Editing a minibinder against flagellar FliJ

The target is the flagellar FliJ protein from Hyphomicrobiales.

Target sequence: MLPCPESDDVAVRQDALRREMKARLRADLRKAMKDRCNIETKVIRVLVAAIDNAEAPSVEAGDTASVHHDFLSGLAEVERPLLSRSRVRHILSTEVQERERAAAELERLEEMDRAEALRAEALIARRYIE

Starting binder sequence: MTERERLEKEAATLRSLAQRSLMSFYLVADDERREIERRMRELGDAYAAEAAEKEDEIEDILRNAKEDYKDAMELIDKILSM

Predicted structure:
């Protein structure tokens, strides 16, 4: 029975899994563009952007952070938040839920074509939550 | 939550989705243009006809995205006037 004392190995493995998910999304994006599937292209690009935005350093709370940037870049914010698999899944789940909620509201307003489009987008995003 | 507050929350969600959708297509266009530039440096005139076709497709995609954005904003205005 192997004990699991590898908190450092867990961090490395989590980073590798995140890079693998981003690589999958970008490969699927290239395929969707080549196939001229606009709805898939749009959704996948939004997902890539959502993950990229979550990985960006938290900056500019209305201030000029450039004064401290070169000196504190690795110290102030842990350089870049390491996105765990559960964080990526949460980001993707939020994208799915947002579209499903909007679709339900559009159905109440009898905007059926737009609701159907959002549900199709949600299904595309859902492919990546596993 | 009042019905008015619910409509305003849903309108905000729709606005966010529409804005991010439009931005997504501008980002796709930027990605494609950088790839066209790379292929032109590698292949030169052999790629030029394909590059022109791809530029036309990009402009069509952006035109459709802008029209979809305008339609979404019109819908949002209708929702908020109910």

Every structure and every change in binding described here was predicted by computation, not measured.

Round 1. L17D and L27D were scored together. Verdict: a large predicted loss against the starting design, which remained the reference. In the binder's first helix, Leu17 had rested against target Arg99, and Leu27 against target Arg45. The variant could not be placed reliably on the target. Aspartate may look like a natural partner for arginine, but it offers little nonpolar surface and is a poor helix former. Either edit could have been responsible.

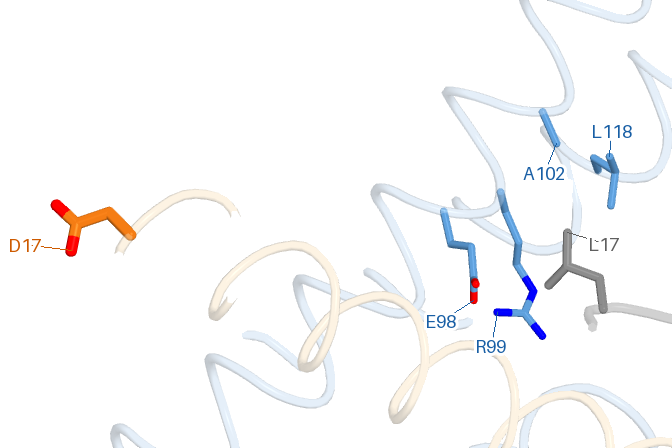
L17D laid onto the reference pose, with the old side chain gray, the new one orange and target Glu98, Arg99, Ala102 and Leu118 blue. In every panel, a dashed line is a polar contact in that particular model; the text follows the consensus of the predictions, so the two can differ.

Round 2. Given L27R alone, the binder was expected to bind far worse, so the reference stood. Where binder Leu27 had leaned on target Arg45, the model now found no dependable arrangement of the two proteins. Repulsion between the arginines was a plausible cause, though there were no new contacts to confirm it.

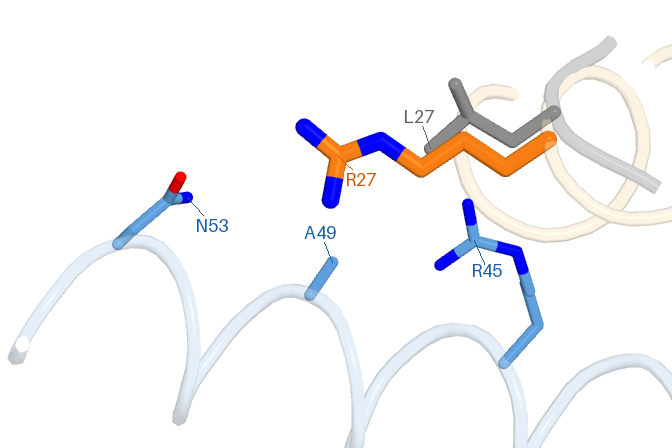
L27R laid onto the reference pose, with target Arg45, Ala49 and Asn53.

Round 3. For S24Q with L27W, predicted binding was much lower, and neither edit was kept. Binder Ser24 had sat against target Arg45 and Val46, one helical turn from Leu27. Again no trustworthy complex emerged. Enlarging both side chains may have held the helices apart, but the share of each edit was unknown.

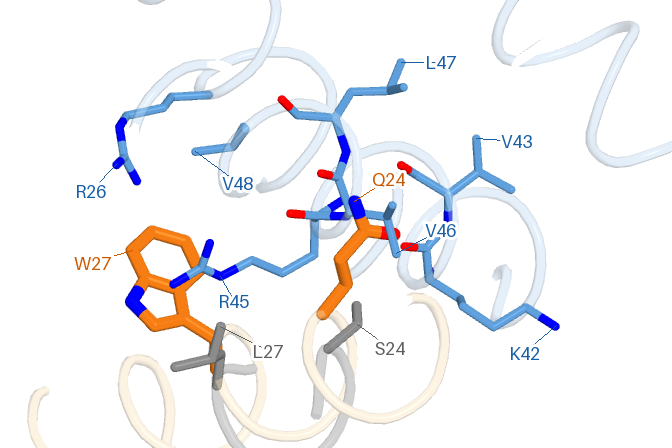
S24Q and L27W laid onto the reference pose, near target Lys42, Arg45 and Val46.

Round 4. E10L and D56E were scored together. Verdict: a large predicted gain, and the variant became the reference. Binder Glu10 had lain against target Arg101 and Glu105, whereas Leu10 nestled among Ala102, Glu105 and Leu106. Position 56, in the binder's second helix, made no lasting contact before or after. Replacing an acid beside Glu105 with a side chain that covered nonpolar surface was the likelier explanation, although neither edit was tested alone. Elsewhere, binder Glu3 and Arg6 engaged target Arg108 and binder Lys78 met target Glu111, while binder Glu57 and Ile79 left target Arg36 and Leu109, respectively.

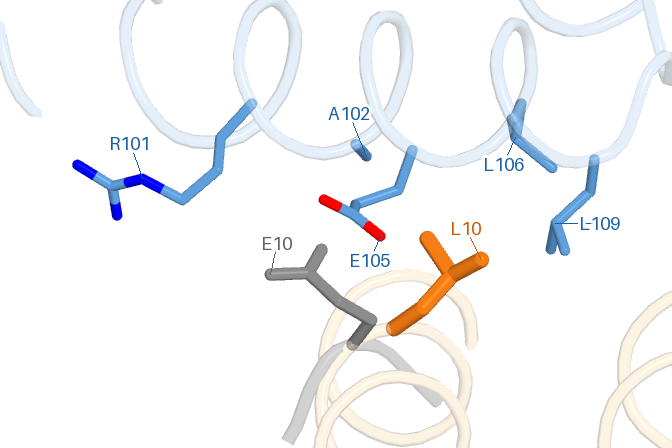
E10L with target Arg101, Ala102, Glu105, Leu106 and Leu109.

Round 5. With E3R and L27A, the binder was expected to bind about as before, and the reference stayed. Binder Arg3 lost the salt bridge that Glu3 had made to target Arg108. Binder Leu27 had no consistent partner in this reference, and Ala27 only grazed target Arg45. Neither the bridge nor the bulk of that leucine appeared essential.

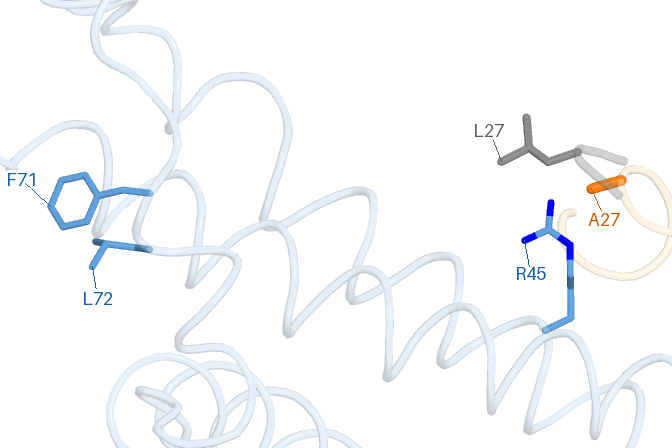
L27A with target Arg45, Phe71 and Leu72.

Round 6. For T13Y with S21L, modelled binding was steady, and the pair was set aside. Binder Tyr13 kept threonine's contact with target Glu98 and added Ala102, while binder Leu21 settled onto target Lys42 and Val46, which serine had only brushed. However, binder Leu14 left target Leu106, Leu17 moved from target Arg99 to Val46, and Arg20 lost its bridge to target Glu98. The larger side chains seemed to trade one set of contacts for another.

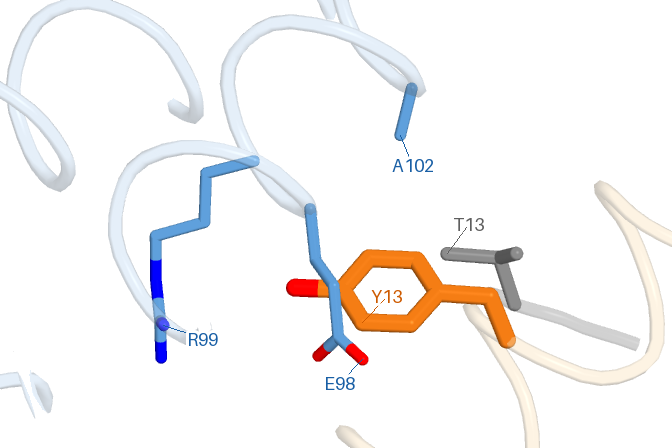
T13Y with target Glu98, Arg99 and Ala102.

Round 7. R20G was scored. Verdict: neutral in the prediction, with no change of reference. Binder Arg20 had formed salt bridges with target Glu95 and Glu98, while glycine made only faint contact with target Val46. Exposed charge pairs often yield little net benefit, because forming them costs hydration and side-chain freedom, and that may have applied to this arginine.

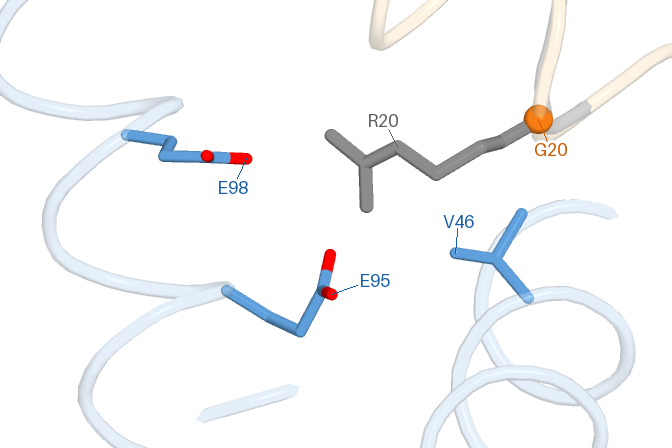
R20G with target Val46, Glu95 and Glu98.

Round 8. Given L17W, the binder was predicted to bind worse, so leucine stayed. Binder Leu17 had rested on target Arg99, and tryptophan spread across Glu98, Arg99, Ala102 and Leu118. Meanwhile, binder Leu14 lost target Leu106, and binder Arg20 came close to the like charge of target Arg99. The large ring touched more of the target but probably disturbed the fit of its neighbours.

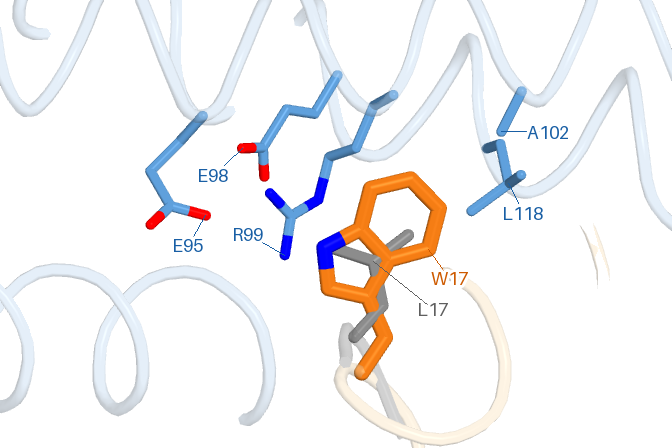
L17W with target Glu98, Arg99, Ala102 and Leu118.

Round 9. For L75V, computed binding held level, and the reference was retained. In the binder's second helix, Leu75 had lain against target Glu111 and Arg114; the shorter valine just reached Leu106 and Glu111. New contacts elsewhere, including a salt bridge from binder Asp68 to target Arg114, may have made up the difference.

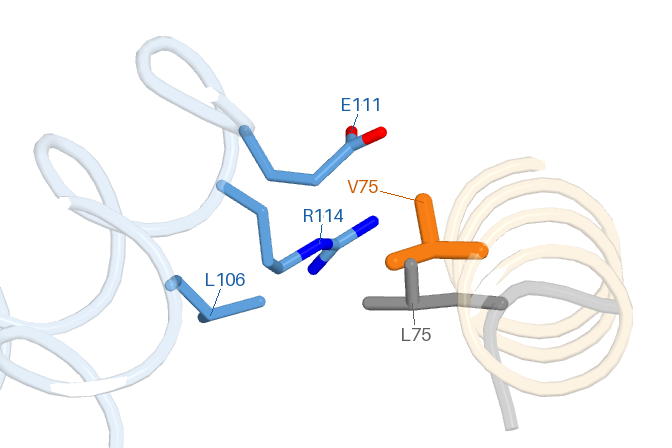
L75V with target Leu106, Glu111 and Arg114.

Round 10. E3Q was scored. Verdict: predicted neutral, and not carried forward. Glutamine preserved the size of binder Glu3 but removed its charge, and the salt bridge to target Arg108 vanished with nothing in its place. This single edit supported the inference from round 5 that the bridge contributed little.

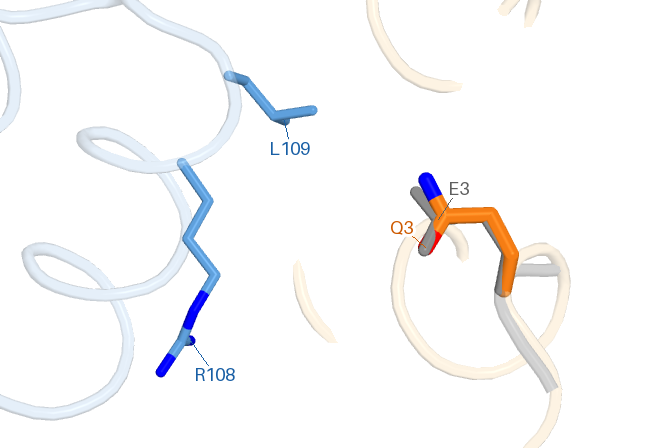
E3Q with target Arg108 and Leu109.

Round 11. With M23Q, the binder was expected to bind no differently, and the reference stood. Neither methionine nor glutamine at this first-helix position held a contact with the target, which probably explained the tolerance. A backbone hydrogen bond appeared between binder Asp71 and target Arg114 without evident benefit.

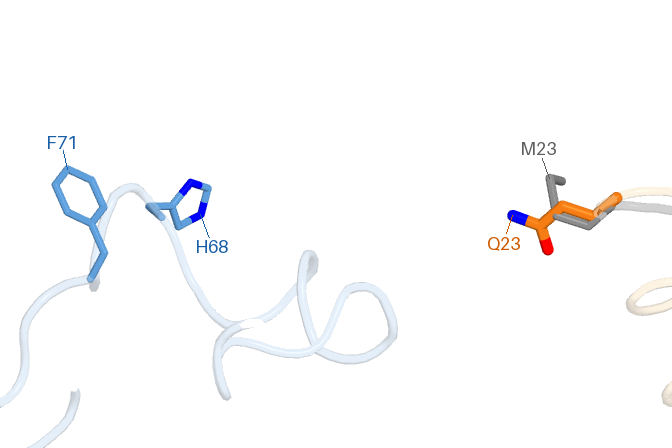
M23Q with target His68 and Phe71.

Round 12. For L7V, predicted binding was essentially unchanged, and leucine was kept. Binder Leu7 had touched target Leu109, which the shorter valine no longer reached consistently. Binder Ile79 took up contact with that same leucine, suggesting that either binder helix could cover this nonpolar spot.

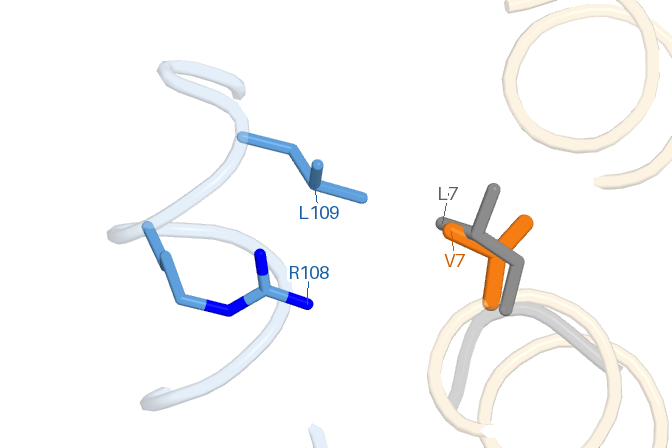
L7V with target Arg108 and Leu109.

Round 13. L17Y and S21R were scored together. Verdict: a large predicted loss, and both were dropped. Binder Tyr17 retained leucine's contact with target Arg99 and added hydrogen bonds to Glu98 and the nearby backbone. Binder Arg21, replacing a lightly engaged serine, lay on target Val46 and paired with Glu121, but also approached the positive Arg99. Binder Leu14 and Val28 lost their respective contacts with target Leu106 and Arg45. The new polar bonds apparently did not repay the disrupted packing, though neither edit could be blamed alone.

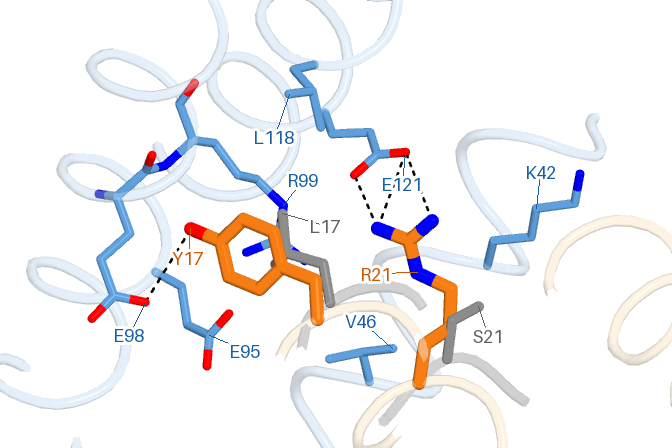
L17Y and S21R with target Val46, Glu98, Arg99 and Glu121.

Round 14. Given R20M, the binder was predicted to bind about equally well, leaving the reference in place. Methionine gave up the bridges from binder Arg20 to target Glu95 and Glu98 and only skimmed Val46, while binder Leu17 gained target Leu118. As with glycine, removing the charge carried no clear cost.

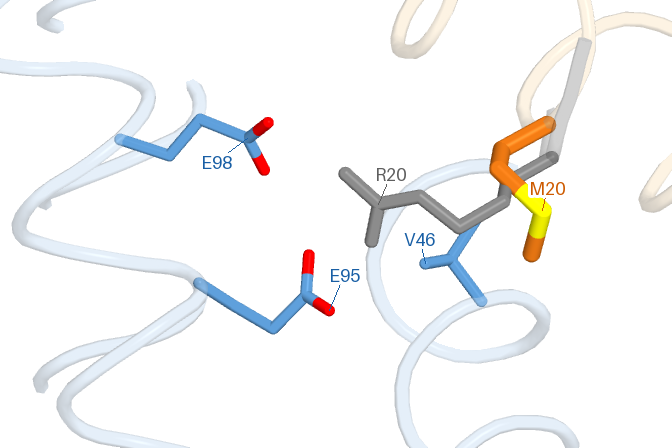
R20M with target Val46, Glu95 and Glu98.

Round 15. For E3R with S24A, modelled binding was steady, and neither was adopted. Binder Arg3 lost the bridge to target Arg108 and lightly touched Leu109. Binder Ala24 sat against target Arg45 and Val46 just as serine had, suggesting that small size mattered more there than the hydroxyl group.

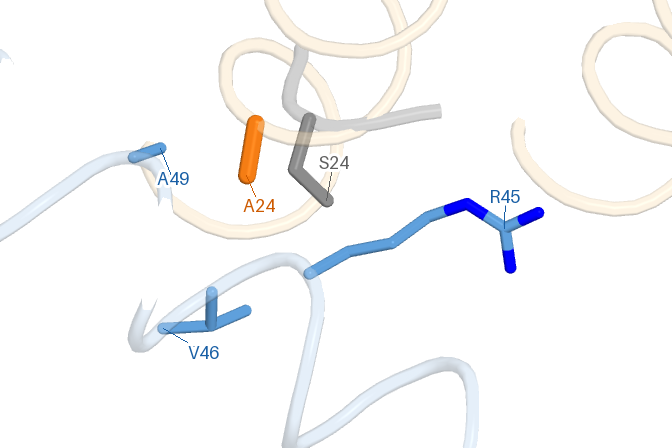
S24A with target Arg45, Val46 and Ala49.

Round 16. S21W was scored. Verdict: a predicted loss, so serine remained. Binder Ser21 had scarcely reached target Lys42 and Val46, whereas tryptophan pressed on both and on Val43. Farther along the helix, binder Ser24 and Val28 both lost contact with target Arg45. Since leucine had been tolerated in round 6, the bigger, rigid ring may have exceeded the available room.

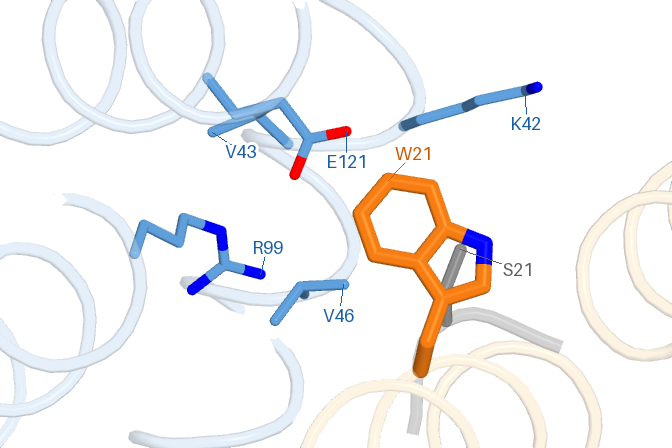
S21W with target Lys42, Val43 and Val46.

Round 17. With L27A and D71I, the binder was expected to bind much as the reference did, and the edits were left behind. Binder Ala27 again grazed target Arg45, where leucine had been disengaged. In the second helix, aspartate and isoleucine at position 71 each made only marginal contact with target Arg114, probably too little for their different chemistry to matter.

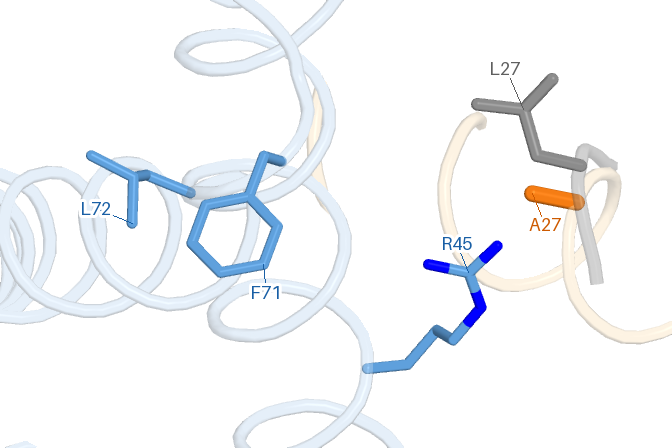
L27A with target Arg45, Phe71 and Leu72.

Round 18. For R20N with S24K, predicted binding was lower, and the reference held. Binder Asn20 lost the bridges to target Glu95 and Glu98. Binder Lys24 kept target Val46 but exchanged Arg45 for Ala49. Because glycine and methionine had been tolerated at position 20, suspicion fell on the long, positive lysine near target Arg45, although no variant isolated it.

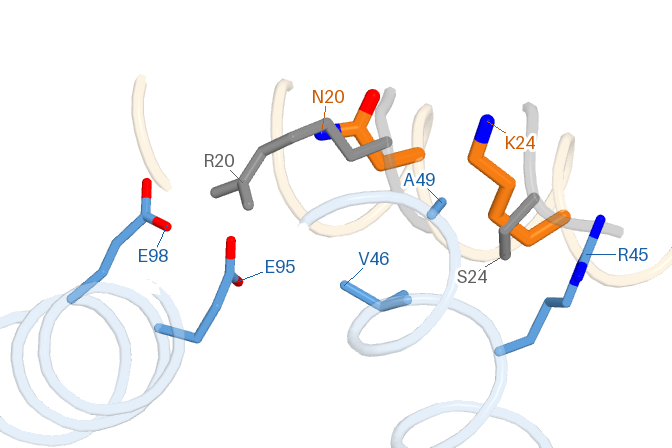
S24K and R20N with target Arg45, Val46, Ala49, Glu95 and Glu98.

Round 19. R20K was scored. Verdict: a predicted gain, and the variant became the reference. Binder Lys20 bridged target Glu95 and Glu98 just as arginine had, so those contacts did not explain the result. Elsewhere, binder Ser21 gained a backbone hydrogen bond with target Arg45, and binder Ile61 and Leu75 met target Thr41 and Leu106, respectively. Lysine's smaller charged group may have let the binder settle more closely.

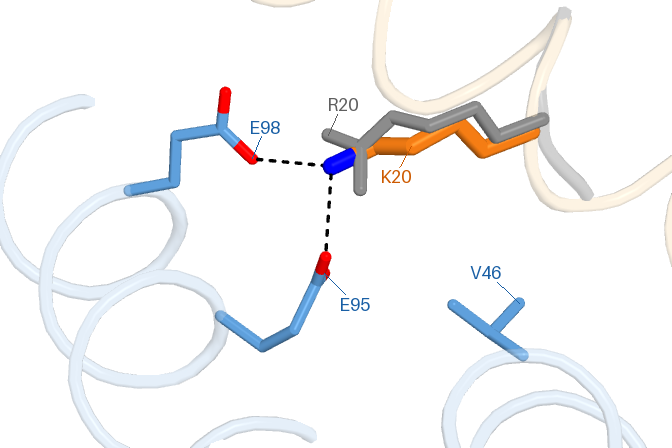
R20K with target Val46, Glu95 and Glu98.

The best design overall came from round 19. It carried E10L, R20K and D56E and was predicted to bind far better than the start.

Final binder sequence: MTERERLEKLAATLRSLAQKSLMSFYLVADDERREIERRMRELGDAYAAEAAEKEEEIEDILRNAKEDYKDAMELIDKILSM

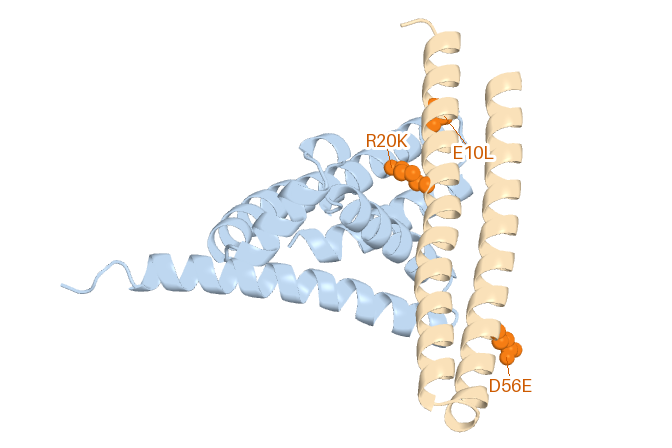
The final complex, with the target pale blue, the binder pale orange and the side chains from E10L, R20K and D56E as orange spheres.

The predictions favored a binder whose first helix laid medium-sized nonpolar side chains along the target: Leu10 against target Ala102, Glu105 and Leu106, Leu14 against target Leu106, and Leu17 against target Glu98 and Arg99. Leu10 arrived with the largest predicted gain, though always in the company of Glu56. At binder position 20, facing target Glu95 and Glu98, lysine did best of the residues tried. Near target Lys42, Arg45 and Val46, the models favored modest size, with serine or leucine at binder position 21, serine or alanine at 24, and leucine or alanine at 27. Binder positions 3, 7, 23, 71 and 75 tolerated the substitutions tested.

The predictions argued against tryptophan at binder position 17 or 21 and arginine at 27. Less certainly, because the edits came in pairs, they also disfavored aspartate or tyrosine at 17, arginine at 21, long side chains at 24, and aspartate or tryptophan at 27. Overall, they favored side chains that covered the surface around target Leu106 while leaving the binder room to lie close to target Arg45.